# Tuning a minibinder against a CBS domain protein

The surface covered by the binder was mostly helical, with a hydrophobic patch bordered by acidic and basic side chains. It belonged to a CBS domain-containing protein from Alphaproteobacteria.

Target: MNIAQIIAHRDAGVVTCRADHSVAEAVALLRAHQIGAMPVVDETGAVQGIFSERDVIRCLDELGADALSAPVSDAMTSPPVTASPQMSEPEALGLMTMRRIRHLPVVENGRMIDFVSIGDLVKAHIDQIEQEASEMRNYIRSA

Starting binder, 70 residues: SAYDILRLIYEYLLDRAEEDPEVYTEEDVAMIYRALKRLEKNEEFRELGEEFMKRLKKIYPEILERLFGQ

Predicted complex (target, then binder):
């Protein structure tokens, strides 16, 4: 199973922000959508970085109250580690584990097409195992 | 105001930690602790820092005791 198959049934409504947003504005988005991370994209849809709750924590530690007005470009994690749609699910999980990252932008032709979490990949793996088990039972019954 | 925005941010961070304490590593918890101590030293934000420090200590008592003695 590759990334393209995993994301095929997903609504592509990824919450994003811009590099020139303030940290305060970006946190409001994270809170409103109840998410821990989002990609930072430019006008073309190219991923410039990832902005996460960990970046917020680091920014507050370093800057105190001045964090509120800092641009996302100063706080985000960059350059981002990304995946292609052709990357296999085991390769993506291995990459995320090795680099200790929880989120992976999916990029095709220089543009982000999805944003997957490690939980999304684990769930897809479990769902695939369950589907195969169900098909085996049905095949045996029909024989 | 800056006070209201800081409250929103720390509410977000601590609500996440209360729902799932494993979302933050020891390093993350240490950073939050230091950030809150910084607020406590600022006259304008001292009360806010104290409030969220109390919440943080409820969630991570063992980590904070080991790292900071409190």
């Amino acid at each position: 199973m590759n990334i393209a198959q995993i994301i095929a049934h997903r609504d592509a409504g990824v919450v994003t922000c811009r590099a020139d947003h303030s940290v305060a504005e970006a946190v409001a988005l994270l809170r409103a959508h109840q998410i821990g991370a989002m990609p930072v994209v430019d006008e073309t849809g190219a991923v410039q970085g990832i902005f996460s709750e960990r970046d917020v924590i680091r920014c507050l530690d370093e800057l105190g109250a001045d964090a509120l007005s800092a641009p996302v470009s100063d706080a985000m994690t960059s350059p981002p580690v990304t995946a292609s749609p052709q990357m296999s699910e085991p390769e993506a999980l291995g990459l995320m584990t090795m680099r200790r990252i929880r989120h992976l932008p999916v990029v095709e032709n220089g543009r982000m097409i999805d944003f997957v979490s490690i939980g999304d990949l684990v769930k897809a793996h479990i769902d695939q195992i369950e589907q195969e088990a169900s098909e085996m039972r049905n095949y045996i019954r029909s024989a | 105001s800056a006070y209201d925005i800081l409250r929103l941010i720390y509410e977000y961070l601590l609500d996440r930690a209360e729902e799932d304490p494993e979302v933050y590593t020891e390093e993350d918890v240490a950073m939050i602790y230091r950030a809150l101590k910084r607020l406590e030293k600022n006259e304008e934000f001292r009360e806010l820092g104290e409030e969220f420090m109390k919440r943080l200590k409820k969630i991570y008592p063992e980590i904070l005791e080991r790292l900071f003695g409190q």

All structures and binding outcomes here were computed, and none was measured in an experiment. Each candidate was made by mutating the working design, the best binder so far, and replaced it only if predicted to be better.

## Candidate 1

The binder received p.Leu8Phe, p.Leu13Ile and p.Asp28Asn. In its first helix, Leu8 had touched target Arg31 and Leu13 target Ile57; in its second, Asp28 had formed a salt bridge with target Arg54.

With these mutations, binding was predicted to be worse. Phe8 also reached target Val27 and Ala28, Ile13 kept its contact, and Asn28 hydrogen-bonded to Arg54. Losing the charge pair may have contributed, although the mutations were not separated.

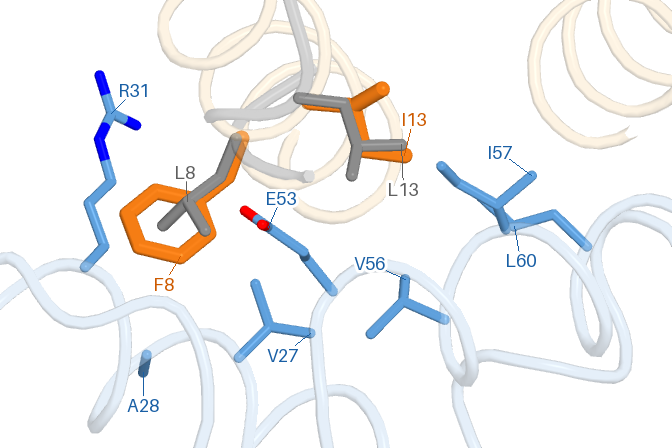
Binder p.Leu8Phe and p.Leu13Ile near target Val27, Arg31 and Ile57, with old side chains gray, new ones orange and target residues blue. Throughout, dashed lines are the polar contacts of just the one model drawn; some don't hold up in repeat predictions, and the text doesn't count them.

## Candidate 2

Here p.Asp28Gln replaced the partner of target Arg54, while p.Arg38Leu replaced a second-helix arginine that had hydrogen-bonded to the backbone of target Asp61 and Glu62.

Compared with the working design, this binder showed a large loss of predicted affinity. No reliable placement emerged. Leucine's side chain cannot donate hydrogen bonds, which offered one possible explanation.

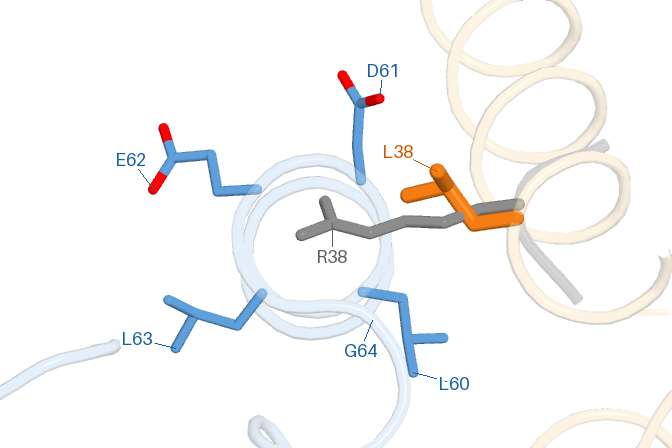
Binder p.Arg38Leu beside target Asp61, Glu62 and Leu63.

## Candidate 3

This candidate combined p.Ile9Leu, p.Tyr12His and p.Glu27Phe. Ile9 had touched target Val27, and Glu27 had paired with target Arg54. Tyr12 had rested against target Leu30, Arg31 and Glu53 and hydrogen-bonded to the Ile35 backbone.

The variant bound much less tightly in the model. Leu9 added target Val56 and Leu60, but Phe27 found no stable partner. His12 kept the backbone bond yet lost Leu30, suggesting that a smaller, polar ring suited this site poorly.

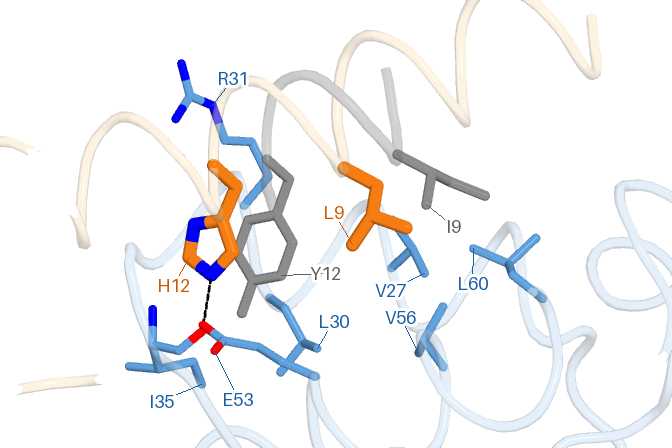
Binder p.Tyr12His and p.Ile9Leu among target Val27, Leu30, Glu53 and Leu60.

## Candidate 4

The mutations p.Leu8Tyr, p.Asp28Glu and p.Ala35Asn changed residues that had contacted target Arg31, Arg54 and Leu60, respectively.

Once they were made, binding was expected to be far worse. All those contacts survived, and Tyr8 and Glu28 added others, but binder Arg34 stopped packing against target Asp61. Polar Asn35 may have been a poor neighbour for Leu60, though the contacts hardly explained so large a drop.

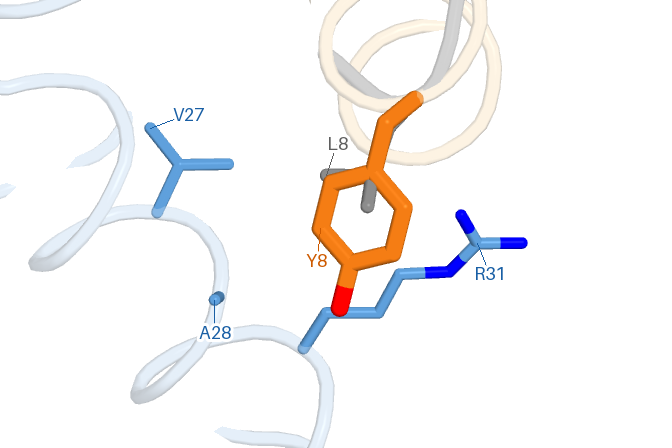
Binder p.Leu8Tyr near target Val27, Ala28 and Arg31.

## Candidate 5

Alone, p.Arg34Asp reversed the charge of a second-helix residue that had formed a salt bridge with target Asp61.

Predicted affinity fell far below that of the working design. Asp34 now sat near Asp61, so attraction had probably turned into repulsion.

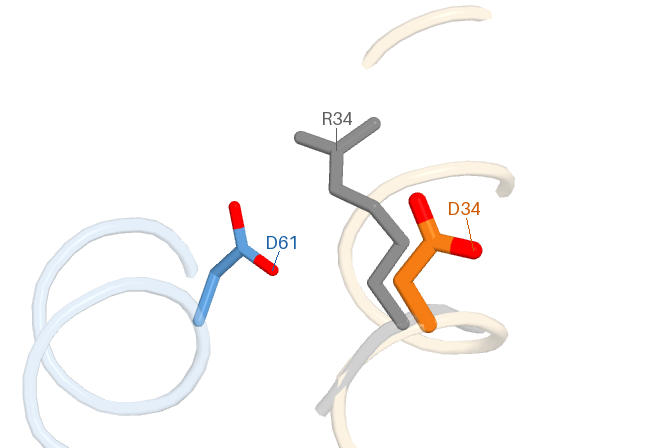
Binder p.Arg34Asp beside target Asp61.

## Candidate 6

Along the first helix, p.Ile5Leu, p.Ile9Tyr and p.Leu13Lys altered the residues lying against target Leu68, Val27 and Ile57, respectively.

This variant was predicted to bind much less tightly, and its position on the target was uncertain. A bulky tyrosine and a charged lysine could each have disrupted hydrophobic packing.

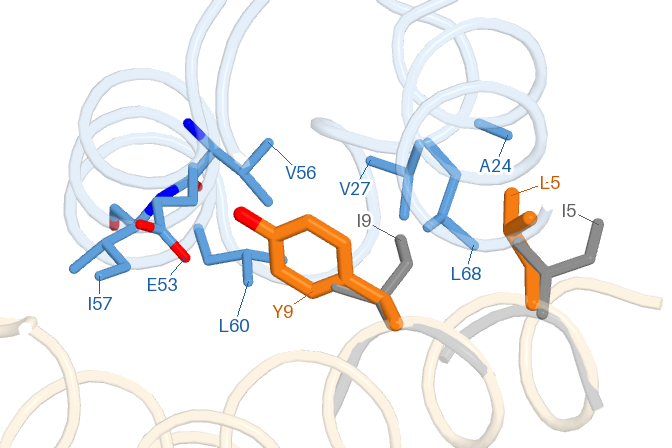
Binder p.Ile9Tyr and p.Ile5Leu, overlaid on the working design's pose, near target Val27, Leu60 and Leu68.

## Candidate 7

The pair p.Leu13Tyr and p.Arg38Tyr replaced the leucine against target Ile57 and the arginine bonded to the backbone of target Asp61 and Glu62.

With both in place, computed binding was far worse. The model gave no dependable arrangement. Crowding at position 13 and lost hydrogen bonds at 38 were both plausible causes.

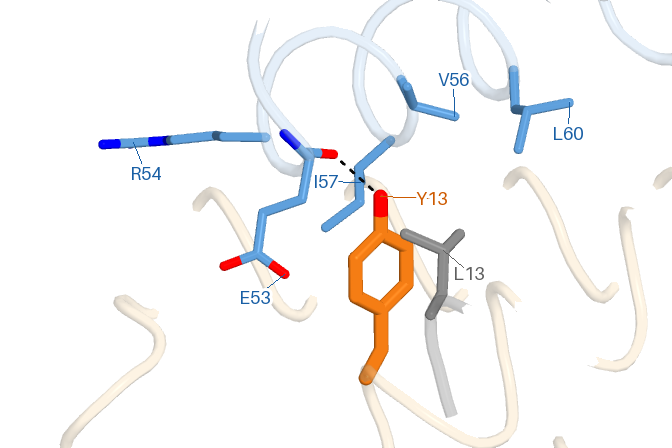
Binder p.Leu13Tyr near target Glu53, Ile57 and Leu60.

## Candidate 8

In the loop between the first two helices, p.Thr25Asp changed a residue that had only grazed target Arg54.

The binder showed a gain in predicted affinity and became the working design. Asp25 still only skimmed Arg54, and binder Leu8 lost its contact with target Arg31. The contacts did not explain the gain, but opposite charges can attract without touching.

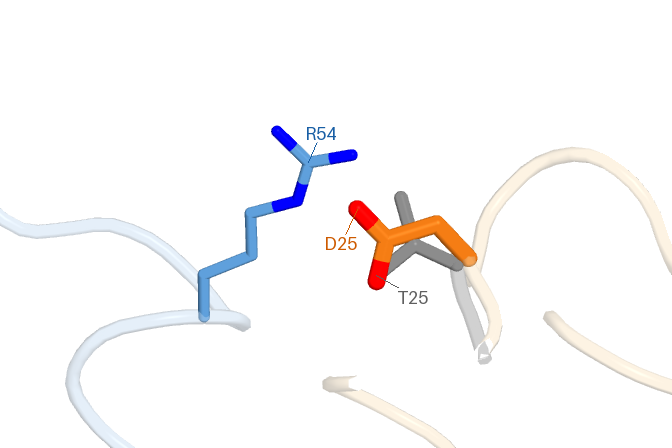
Binder p.Thr25Asp near target Arg54.

## Candidate 9

Next came p.Tyr10Phe and p.Met31Gln. Tyr10 had leaned on target Leu60, while Met31, in the second helix, had spanned target Ile57, Arg58 and Asp61.

The variant bound less tightly in the prediction. Phe10 kept Leu60, but Gln31 lost Ile57, perhaps because an amide covers a hydrophobic side chain less well than methionine does.

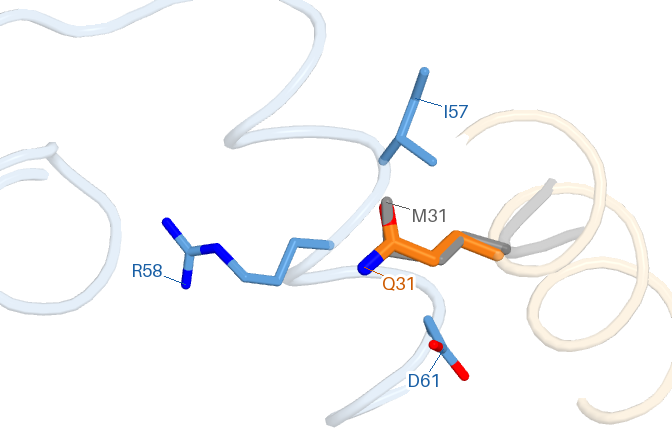
Binder p.Met31Gln near target Ile57, Arg58 and Asp61.

## Candidate 10

The single mutation p.Arg16Asn shortened a first-helix residue that had packed against target Glu53 and formed a salt bridge with it.

With this change, binding was predicted to be worse. Asn16 offered only a hydrogen bond, and leaving Glu53 without its positive partner was the likely cost.

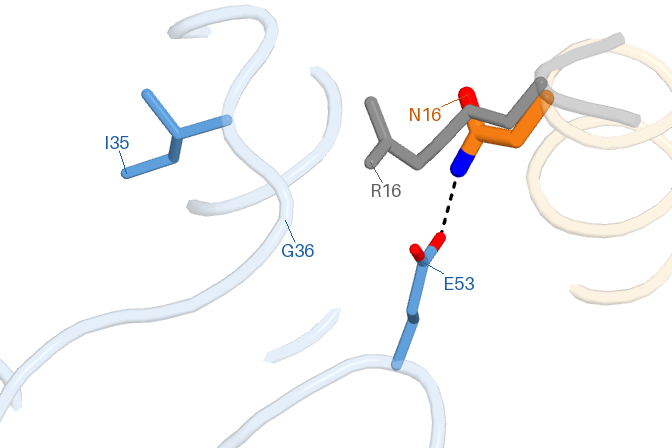
Binder p.Arg16Asn near target Ile35, Gly36 and Glu53.

## Candidate 11

With p.Asp28Ile, a hydrophobic side chain replaced the aspartate paired with target Arg54.

Predicted affinity was essentially unchanged, so the working design stayed. Ile28 lay against target Arg54 and Ile57, while binder Glu27 bridged to Arg54. Together these may have compensated, and the Asp28 charge appeared dispensable in this background.

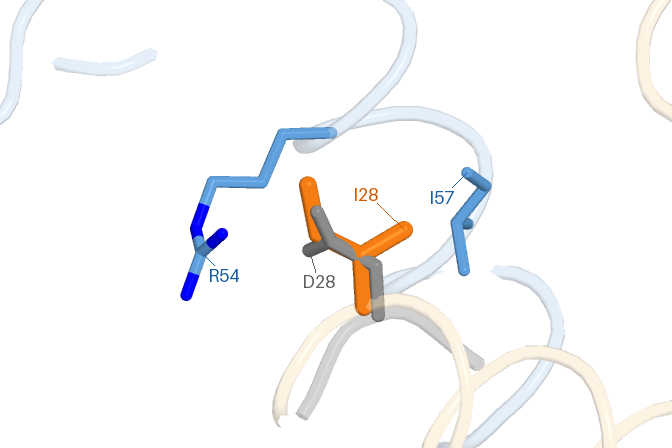
Binder p.Asp28Ile beside target Arg54 and Ile57.

## Candidate 12

Here p.Arg16Glu accompanied p.Val23Leu. Arg16 had paired with target Glu53, and Val23, in the loop, had made a backbone hydrogen bond with target Arg102.

The variant was expected to bind much less tightly. Leu23's backbone bond shifted to target Arg54, and Glu16 lay close to Glu53, making repulsion the likelier cause.

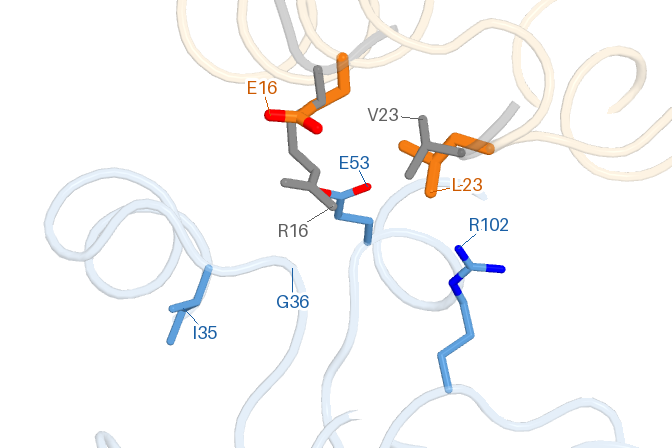
Binder p.Val23Leu and p.Arg16Glu near target Glu53 and Arg102.

## Candidate 13

This candidate brought p.Arg16Asn and p.Val23Leu together with p.Tyr24Arg. Arg16 and Val23 had engaged target Glu53 and Arg102, respectively; the loop's Tyr24 had hydrogen-bonded to Glu53 and touched target Ile57.

With all three, binding was predicted to be better, and they were carried forward. Arg24 formed a salt bridge with Glu53, Asn16 hydrogen-bonded to it, and Leu23 added packing against Arg102. Since p.Arg16Asn alone had been unfavorable, Arg24 may have restored the missing charge, though Leu23 could also have helped.

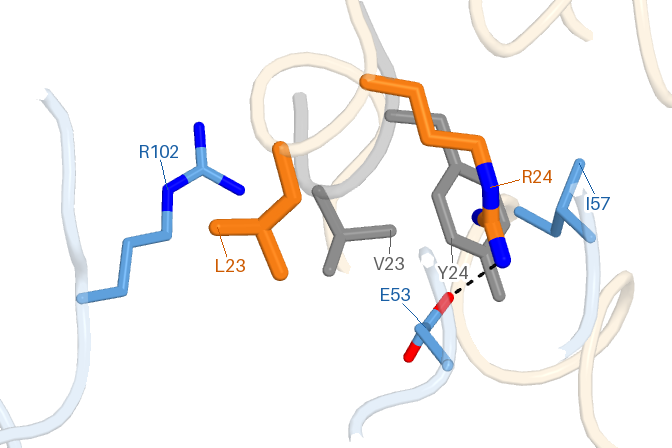
Binder p.Tyr24Arg and p.Val23Leu near target Glu53, Ile57 and Arg102.

## Candidate 14

The first helix received p.Ile5Gln and p.Tyr12Phe. Ile5 had touched target Leu68, and the hydroxyl of Tyr12 had bonded to the backbone of target Ile35.

This binder gained predicted affinity and became the working design. Gln5 kept Leu68, while Phe12 retained target Leu30, Arg31 and Glu53 without the hydrogen bond. Ring packing apparently mattered more than the hydroxyl, but the contacts did not reveal which mutation helped.

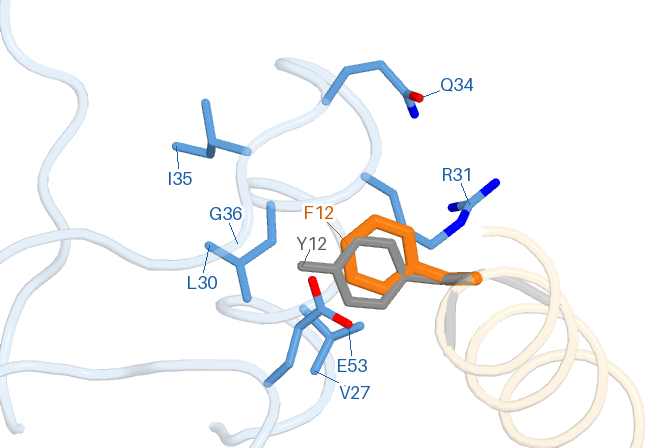
Binder p.Tyr12Phe among target Leu30, Arg31, Ile35 and Glu53.

## Candidate 15

The mutations p.Leu8Ala and p.Leu23Ile changed a contact with target Arg31 and the residue whose backbone had bonded to target Arg102.

The variant bound about as tightly in the model and was not kept. Both new residues merely brushed the target, suggesting that neither original contact contributed much.

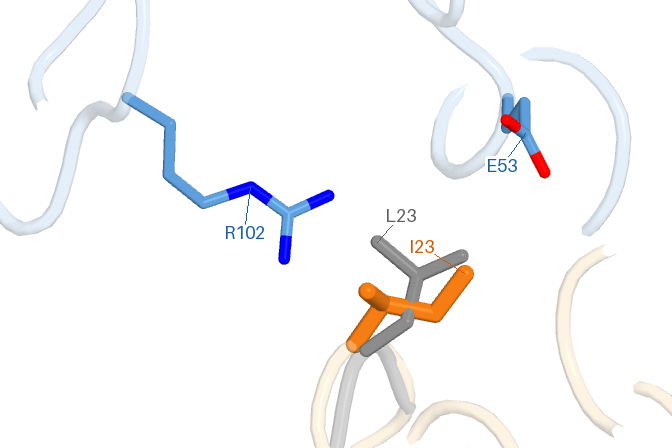
Binder p.Leu23Ile near target Glu53 and Arg102.

## Candidate 16

In the second helix, p.Glu40Met replaced a residue with no persistent target contact.

With this mutation, the binder was predicted to bind equally well, and the working design stayed. Met40 also lay outside the interface, which probably explained the indifference.

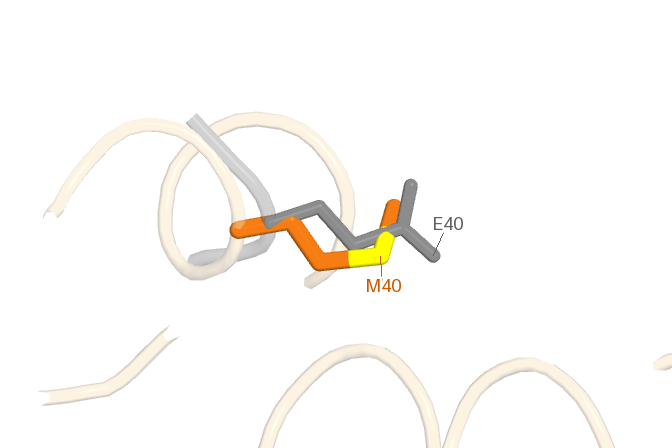
Binder p.Glu40Met, with no target residue close enough to draw.

## Candidate 17

Here p.Gln5Arg, p.Leu8Arg and p.Met31Leu were combined. Gln5 had touched target Leu68, Leu8 target Arg31, and Met31 target Ile57, Arg58 and Asp61.

Relative to the working design, predicted affinity dropped. Arg5 kept Leu68, but Arg8 brought positive charge next to Arg31, and Leu31 lost Arg58. Either repulsion or shorter reach could have been responsible.

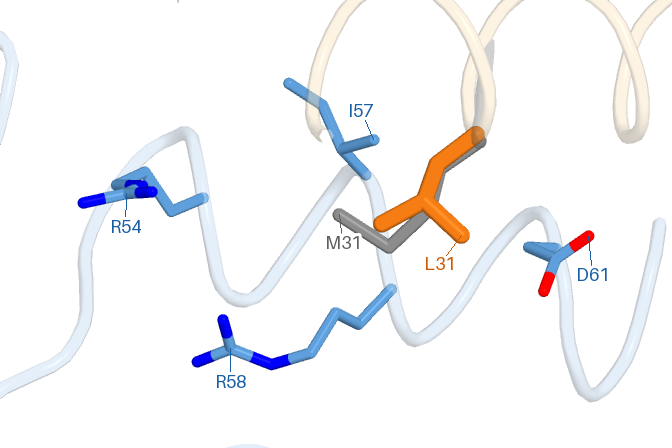
Binder p.Met31Leu near target Ile57, Arg58 and Asp61.

## Candidate 18

This candidate carried p.Leu23Phe, p.Glu27Arg and p.Met31Gln. Leu23 had bonded to target Arg102, Glu27 by now had no regular partner, and Met31 had covered target Ile57, Arg58 and Asp61.

The variant was predicted to bind much less tightly. Phe23 kept its bond, but Arg27 approached target Arg100, and Gln31 again lost Ile57. A salt bridge that binder Asp25 had developed with target Arg54 also vanished. Repulsion and poorer packing probably combined.

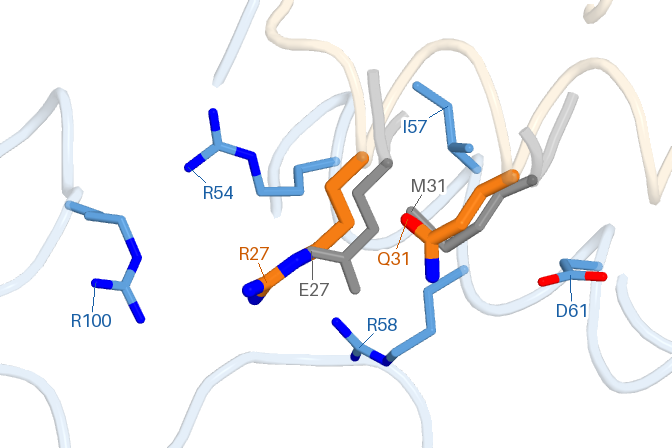
Binder p.Met31Gln and p.Glu27Arg near target Arg54, Ile57 and Arg100.

## Candidate 19

The mutations were p.Leu13His, p.Arg24Ser and p.Arg38Ile. Leu13 and Arg24 had both touched target Glu53 and Ile57, with Arg24 supplying the salt bridge, and Arg38 had bonded to the backbone of target Asp61 and Glu62.

With these changes, computed binding was far worse, and no trustworthy pose was found. Several likely anchors had gone at once, so none could be singled out.

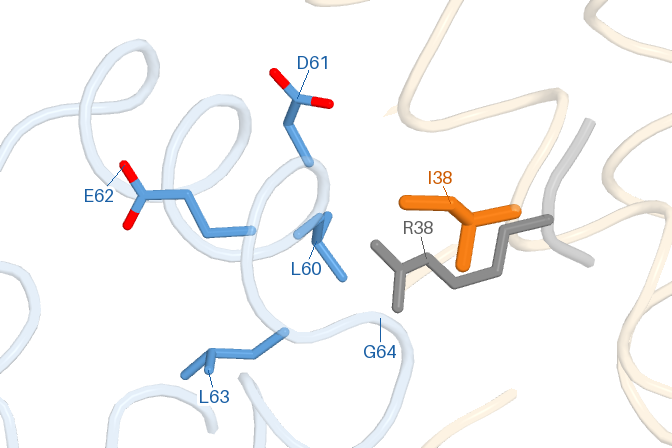
Binder p.Arg38Ile beside target Asp61, Glu62 and Gly64.

## The final design and what the predictions favored

Candidate 14 was the best overall, with a confidently modelled interface and far better predicted binding than the start. It carried p.Ile5Gln, p.Tyr12Phe, p.Arg16Asn, p.Val23Leu, p.Tyr24Arg and p.Thr25Asp.

Final binder: SAYDQLRLIYEFLLDNAEEDPELRDEEDVAMIYRALKRLEKNEEFRELGEEFMKRLKKIYPEILERLFGQ

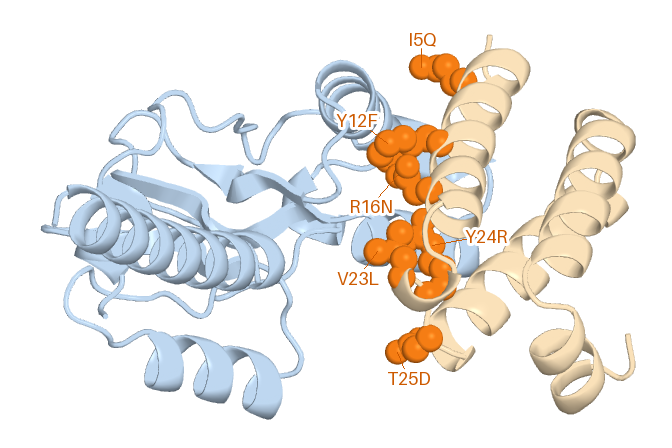
The final complex, with the target pale blue, the binder pale orange and side chains that differ from the start as orange spheres.

The predictions favored hydrophobic cover for target Val27, Leu30, Ile57 and Leu60, supplied by binder Ile9, Tyr10, Phe12, Leu13, Met31, Ile32 and Ala35. Replacing Leu13 or Met31 always accompanied weaker predicted binding, though never as a lone mutation.

Around that patch, they favored complementary charge: binder Arg34 for target Asp61, an arginine at binder position 16 or 24 for target Glu53, and acidic residues such as binder Asp25 near target Arg54. Binder Arg38, bonded to the target backbone, also seemed worth keeping, since every candidate lacking it lost a reliable pose, albeit alongside other mutations.

Binder positions 8, 23, 28 and 40 tolerated some substitution. The changes to avoid were acidic residues facing target Glu53 or Asp61 and, less certainly, basic residues beside target Arg31 or Arg100 and bulky or polar replacements within the hydrophobic patch.